The target is a STAS-like domain-containing protein from Eubacteriales.

Target sequence: MNRVTLKFNNTLTNLAGAEFGKEIYEEQVKGKLDLNKKFEIQFPDQVKIVASSFVNSFFADIVREIGLKGLEDRLVIISNNSKLHDSIIKKLQ

Starting nanobody, numbered sequentially along the chain: QVQLVESGGRLVQTGGSLRLSCAASGDTSGIGAMGWFRQAPGKEREFVAAITFKWIFIYYADSVAGRFTISRDNAKNTVALQMNSLKPEDTAIYYCAADDDPSSFTNGDYWGQGTQVTVSS

In silico complex, binder last:
Amino acid sequence: MNRVTLKFNNTLTNLAGAEFGKEIYEEQVKGKLDLNKKFEIQFPDQVKIVASSFVNSFFADIVREIGLKGLEDRLVIISNNSKLHDSIIKKLQ
Amino acid sequence: QVQLVESGGRLVQTGGSLRLSCAASGDTSGIGAMGWFRQAPGKEREFVAAITFKWIFIYYADSVAGRFTISRDNAKNTVALQMNSLKPEDTAIYYCAADDDPSSFTNGDYWGQGTQVTVSS
């Protein structure tokens, strides 16, 4: 399975901060995905908003490795919250 | 114009599995998302699962998360719904839907005619 499920405290609904984004990437994602094929990142149900500071730092190393086009072509985001699409996609463009 | 055709609905036993398919044809270049809704007798139609096309997001209703998997065959403009660990409450007509705008996929712009899934105890 080419997937990671992100874990946060159950009360954390808004993800923000560049240091936090980098920390989550390094602790929970780095080295755990094959970036040469579609890869899946699942956000837990309580997460409602992801701020640009988090998005930019969380995805920074992936974008550096495969480019924004590679991310667009291969990234699969899994969530029970349909509003997360806007929180993330608008920040990556 | 877009046409959506579902297939695969049938009678299955509780705990069983079933795979639904939906093929999109016609002017499909503007479709941003496809998904599944279902409607049981006497109930409102409810969202089941969706997948968006440009930036890939996959959404599941809480009632099916972990049991159902939506997937897309890019070459065929087909989405599938793999349904595992089926329960009697999954009994419904399952509708394929497509939406031009993936950011608001709680309403479909295009709909299929539906396929009946019946889960017996």

All structures here are computed rather than measured, so every effect on binding should be read as a prediction.

The first variant makes the mutation I56L in the nanobody's CDR2. Ile56 rests against the target's Lys38 and Val76, and its backbone hydrogen-bonds to that of Ile77, in a target strand. The modelled interface deteriorates sharply, with no reliable placement for the nanobody, and the starting design remains the incumbent. Leucine is the same size as isoleucine but branches farther from the backbone, so side-chain shape probably matters here.

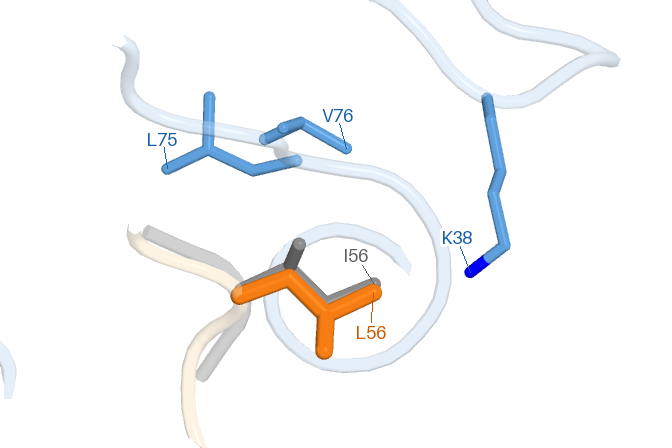
I56L beside target residues Lys38, Leu75 and Val76, with the old side chain in gray, the new one in orange and the target's residues in blue. Only one of the repeated predictions is pictured each time, with dashes for its possible hydrogen bonds; the text goes by what most predictions agree on, which may be fewer bonds.

Next, I56P is paired with Y59S, which replaces a CDR2 tyrosine lying against the target's Asn81 and Ser82. The pair is expected to hurt badly and is dropped. No dependable binding mode emerges. Proline lacks a backbone NH and fits poorly within paired strands, which could disrupt the link to Ile77, though its effect cannot be separated from the serine's.

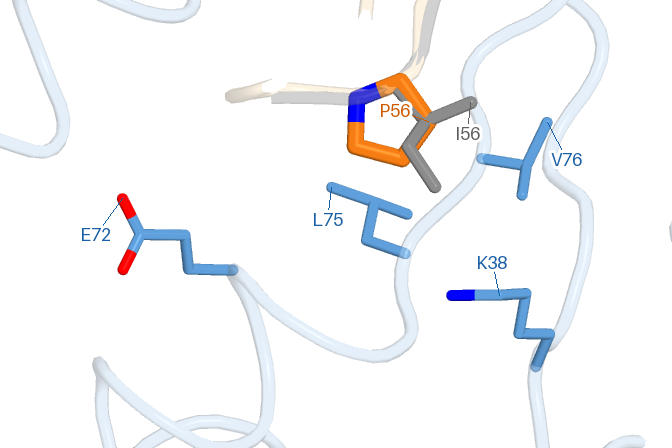
I56P, overlaid on the incumbent's pose, with target residues Lys38, Glu72, Leu75 and Val76.

F57L changes the CDR2 phenylalanine that nestles among the target's Ile77, Leu84, His85, Ile88 and Ile89. The modelled interface deteriorates severely, and the incumbent stays. The nanobody's position becomes uncertain. Leucine is still hydrophobic, but it likely cannot fill this space between strand and helix as a broad, flat ring does.

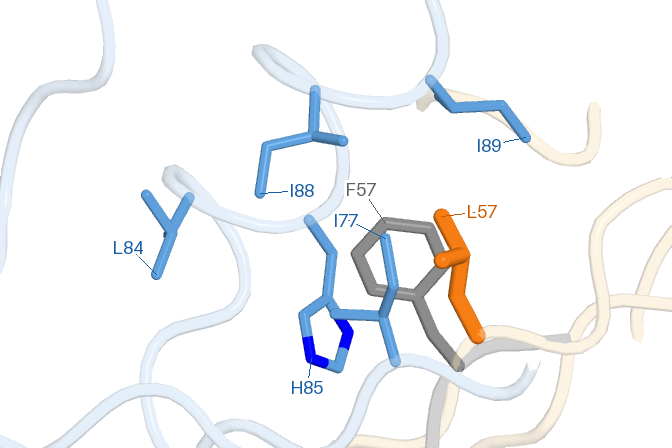
F57L among target residues Ile77, Leu84, His85, Ile88 and Ile89.

Another variant combines F57I with W55Y. Trp55, also in CDR2, spreads across the target's Leu68, Leu71, Glu72, Leu75, Ile89 and Leu92 and hydrogen-bonds to Glu72. Together the mutations are expected to hurt a great deal, and neither is kept. The complex has no trustworthy arrangement. Both substitutions shrink side chains that cover a largely hydrophobic surface, so either or both could be responsible.

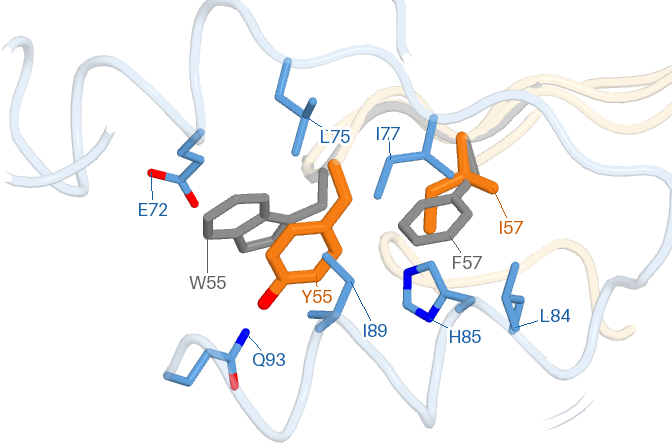
W55Y and F57I, overlaid on the incumbent's pose, near target residues Glu72, Leu75, Ile77, His85 and Ile89.

Y59T swaps the tyrosine beside the target's Asn81 and Ser82 for threonine. The modelled interface improves greatly, and this variant becomes the incumbent. Thr59 lies against Asn80 and Ser82. Elsewhere, the nanobody's Trp55 gains contact with the target's Gln93, and Ser103 in CDR3 forms a hydrogen bond to the target's Asp86. A compact, polar residue that favors strands may suit this polar turn better than a bulky ring, letting the whole nanobody settle more snugly.

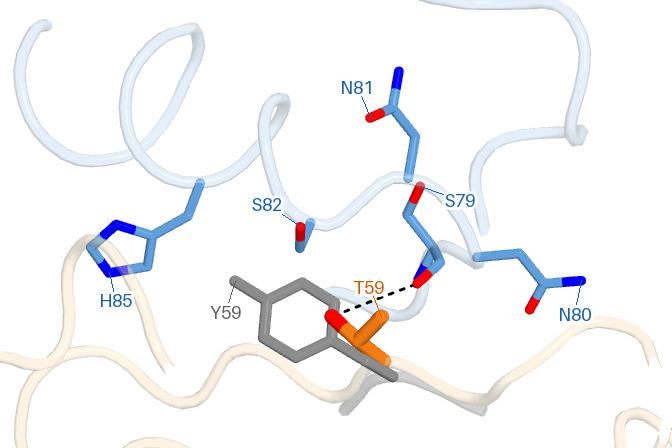
Y59T with target residues Ser79, Asn80, Asn81, Ser82 and His85.

On that background, I56Y and S103A go in together. Ile56 now touches the target's Val76 while keeping its backbone bond to Ile77, and Ser103 supplies the hydrogen bond to Asp86. This combination is expected to hurt heavily and is set aside. The model finds no convincing way to dock it. Alanine has no hydroxyl to offer Asp86, and tyrosine may be too bulky beside Val76, but their shares of the loss are unknown.

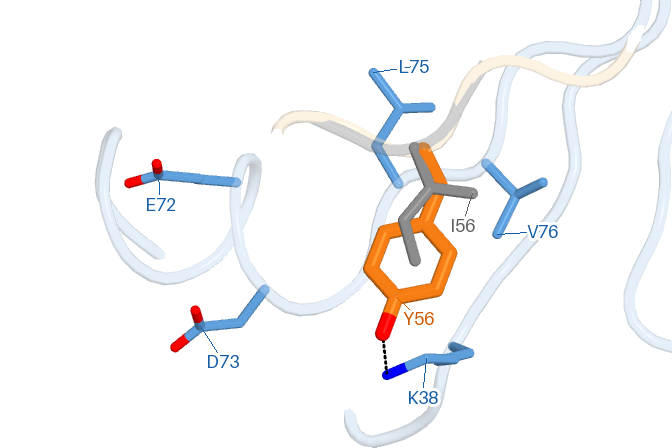
I56Y near target residues Lys38, Glu72, Asp73, Leu75 and Val76.

I56V with I58M alters both CDR2 isoleucines that run along the target's strand. Ile58 contacts Val76 and Ile78, and its backbone pairs with Ile77 and Ser79. The modelled interface deteriorates drastically, leaving the incumbent in place. No well-defined complex results. Valine keeps isoleucine's branching but loses a carbon, while methionine is unbranched and flexible, so either might loosen the fit between the strands.

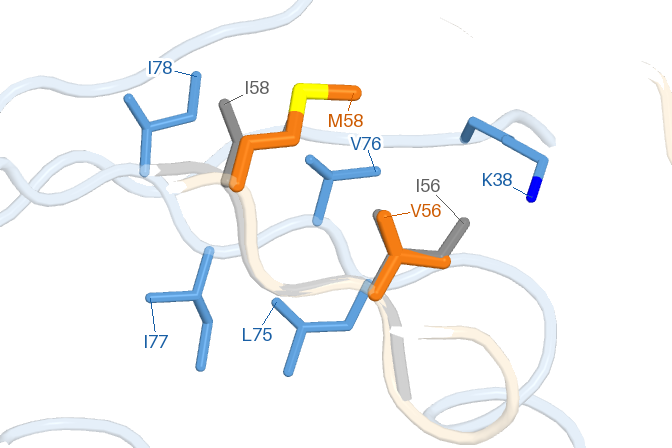
I56V and I58M along target residues Lys38, Leu75, Val76, Ile77 and Ile78.

In CDR3, P102G replaces a proline that only grazes the target's His85. The mutation is expected to hurt, and the proline stays. Gly102 also makes scant contact with His85. The nanobody's Ser103 gains a backbone hydrogen bond to His85 but loses its bond to Asp86, and Trp55 loses contact with the target's Leu75. Proline's likely job is to stiffen the loop and hold its neighbor in position, which flexible glycine does less well.

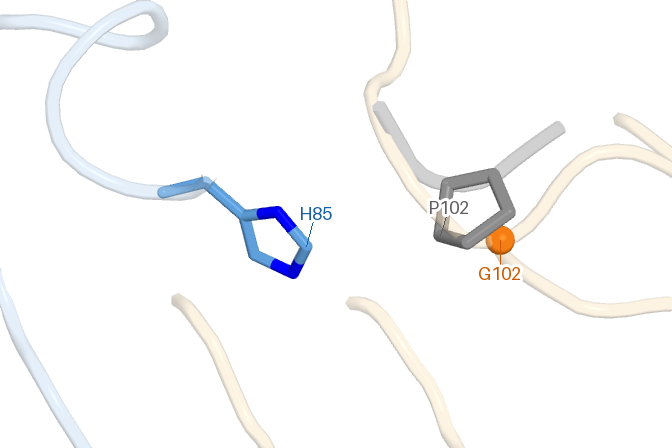
P102G next to the target's His85.

I56F puts an aromatic ring in place of the isoleucine that touches the target's Val76 and pairs with Ile77. Once again the modelled interface deteriorates steeply, and the mutation is discarded. The docking is too uncertain to show new contacts. Leucine and phenylalanine have now each fared poorly alone, suggesting that this position needs isoleucine's particular shape as well as its hydrophobicity.

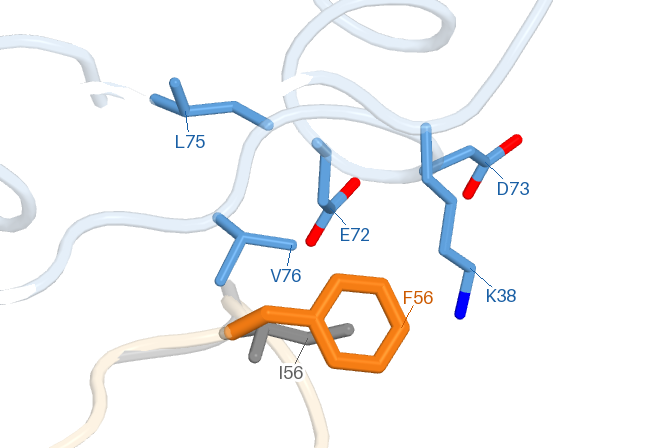
I56F near target residues Lys38, Glu72, Asp73, Leu75 and Val76.

F105H changes a CDR3 phenylalanine that has no consistent contact with the target. The modelled interface improves, and the new incumbent carries both Y59T and F105H. His105 sits against the target's Ser82 and His85. Its smaller, polar ring is plausibly a better match for these polar residues at the start of the helix.

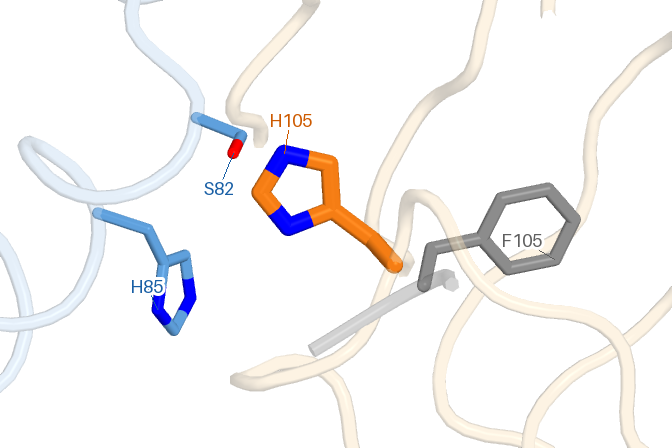
F105H with target residues Ser82 and His85.

I58W introduces tryptophan where the nanobody's isoleucine lies over Val76 and Ile78 and shares backbone hydrogen bonds with Ile77 and Ser79. It is expected to hurt severely, so Ile58 is retained. The nanobody cannot be placed with any assurance. A large indole may crowd the target's strand and keep the backbones from pairing.

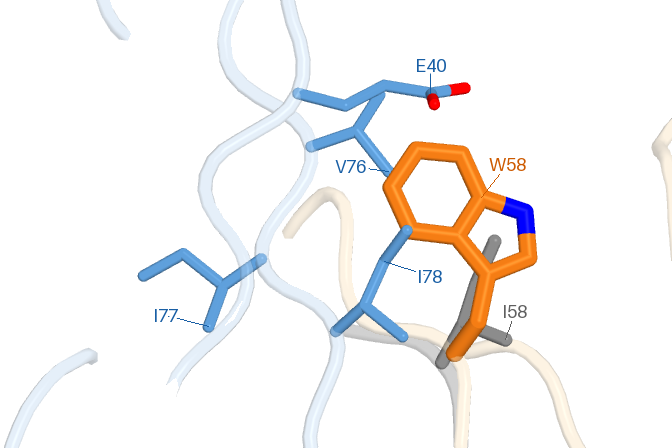
I58W, overlaid on the incumbent's pose, with target residues Glu40, Val76, Ile77 and Ile78.

T106R lengthens a CDR3 residue that just brushes the target's Ser82. The modelled interface deteriorates by a wide margin, and the incumbent holds. Arg106 makes only glancing contact with Asn80 and Ser82, while the nanobody's Phe57 loses touch with Ile89 and its His105 with His85. The long, charged side chain seems to disturb nearby packing without finding a partner of its own.

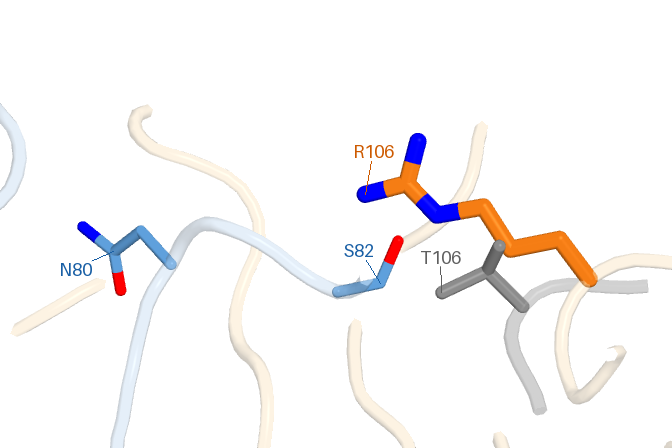
T106R beside target residues Asn80 and Ser82.

T52Y is tried together with F57L. Thr52 in CDR2 leans on the target's His85, and Phe57 at this stage contacts Ile77, Ser79, Ser82, Leu84, His85 and Ile89. The two are expected to hurt greatly and are not carried forward. There is no credible pose to inspect. F57L was already damaging alone, so this says little about Tyr52 except that it does not make up for the missing ring.

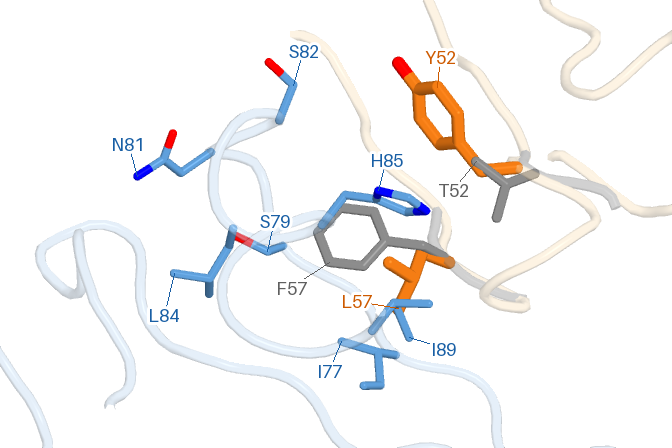
T52Y and F57L, overlaid on the incumbent's pose, near target residues Ile77, Ser82, Leu84, His85 and Ile89.

F57I returns alongside S103V, changing both that same phenylalanine and the serine bonded to the target's Asp86. The modelled interface deteriorates dramatically, and both mutations are dropped. The binding geometry is left unresolved. Valine cannot supply serine's side-chain hydrogen bond, and every variant lacking the ring at position 57 has fared badly, so there are likely causes at both sites.

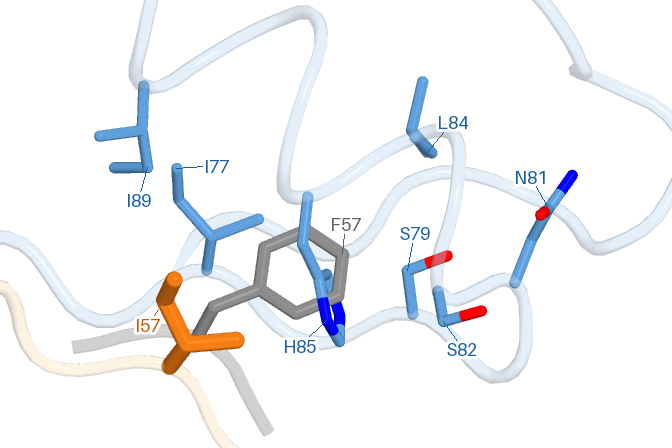
F57I among target residues Ile77, Ser79, Ser82, Leu84, His85 and Ile89.

K54T and H105L come as a pair. Lys54 in CDR2 formed a salt bridge with the target's Glu72 in the starting design but now only skims it, while His105 rests against Ser82 and His85. The variant is expected to hurt substantially, and the incumbent is unchanged. Thr54 stays in marginal contact with Glu72, and Leu105 makes no lasting contact with the target. Leucine, like phenylalanine before it, may be ill suited to this polar patch, although removing the positive charge near Glu72 could also contribute.

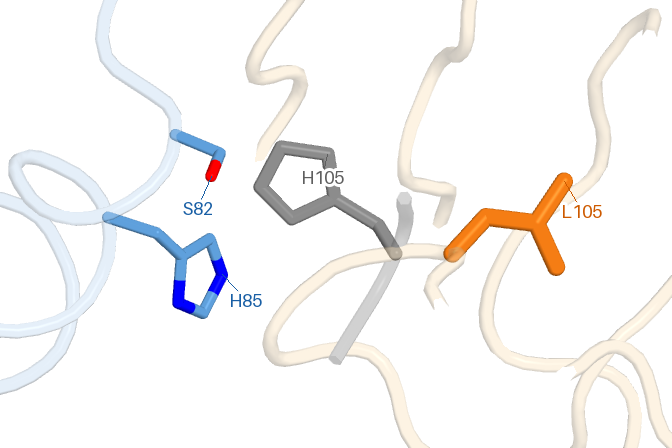
H105L with target residues Ser82 and His85.

D99N and D109K replace two CDR3 aspartates, neither of which touches the target consistently. The modelled interface improves, and this variant takes over as the incumbent. Asn99 and Lys109 also stay clear of the target, so direct contacts do not explain the gain. Removing two negative charges and adding a positive one might alter the loop's shape or its long-range electrostatics, and neither mutation can be credited alone.

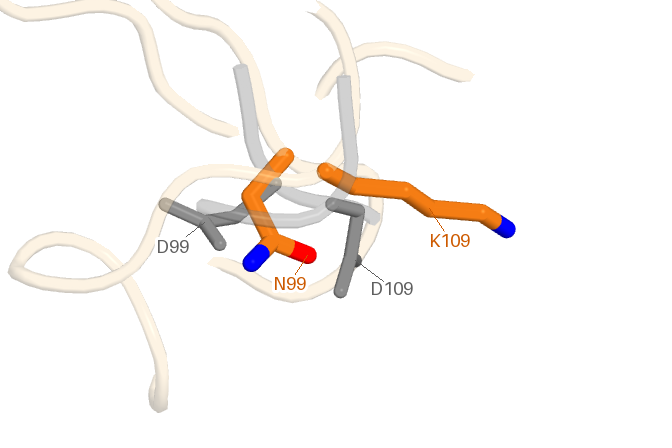
D99N and D109K, with no target residue close enough to be drawn.

That variant is the best design overall. It carries Y59T, D99N, F105H and D109K, and its modelled interface is confidently placed and much improved over the start.

Final nanobody: QVQLVESGGRLVQTGGSLRLSCAASGDTSGIGAMGWFRQAPGKEREFVAAITFKWIFITYADSVAGRFTISRDNAKNTVALQMNSLKPEDTAIYYCAANDDPSSHTNGKYWGQGTQVTVSS

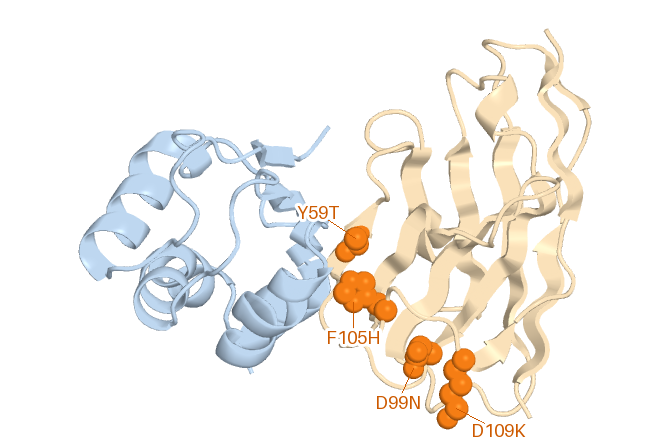
The final complex, with the target in pale blue, the nanobody in pale orange and the side chains that differ from the start as orange spheres.

For this target, the predictions favor a CDR2 that pairs with the strand at Ile77 and Ser79 and presents large aromatic side chains to the neighboring hydrophobic surface. The nanobody's Trp55 covers the patch from Leu68 and Leu71 across to Ile89 and Leu92, though it was never changed alone. Phe57 fills the space beside Ile77, Leu84, His85 and Ile89. Positions 56 and 58 favor isoleucine, with both lying against the target's Val76.

At the polar edge, the predictions favor modest, polar side chains on the nanobody. Thr59 sits by Asn80 and Ser82 and, in the final model, hydrogen-bonds to the backbone of Ser79. His105 meets Ser82 and His85, Thr106 adjoins Ser82, and Ser103 bonds to Asp86, probably steadied by Pro102. Away from the contacts, the less acidic pairing of Asn99 and Lys109 is preferred.

The changes to avoid, by these predictions, are aliphatic replacements for Phe57, bulky or differently branched residues at 56, tryptophan at 58, glycine at 102 and arginine at 106. Even a swap as mild as isoleucine to leucine is expected to hurt in the paired strand, whereas the gains come from its polar border and from CDR3.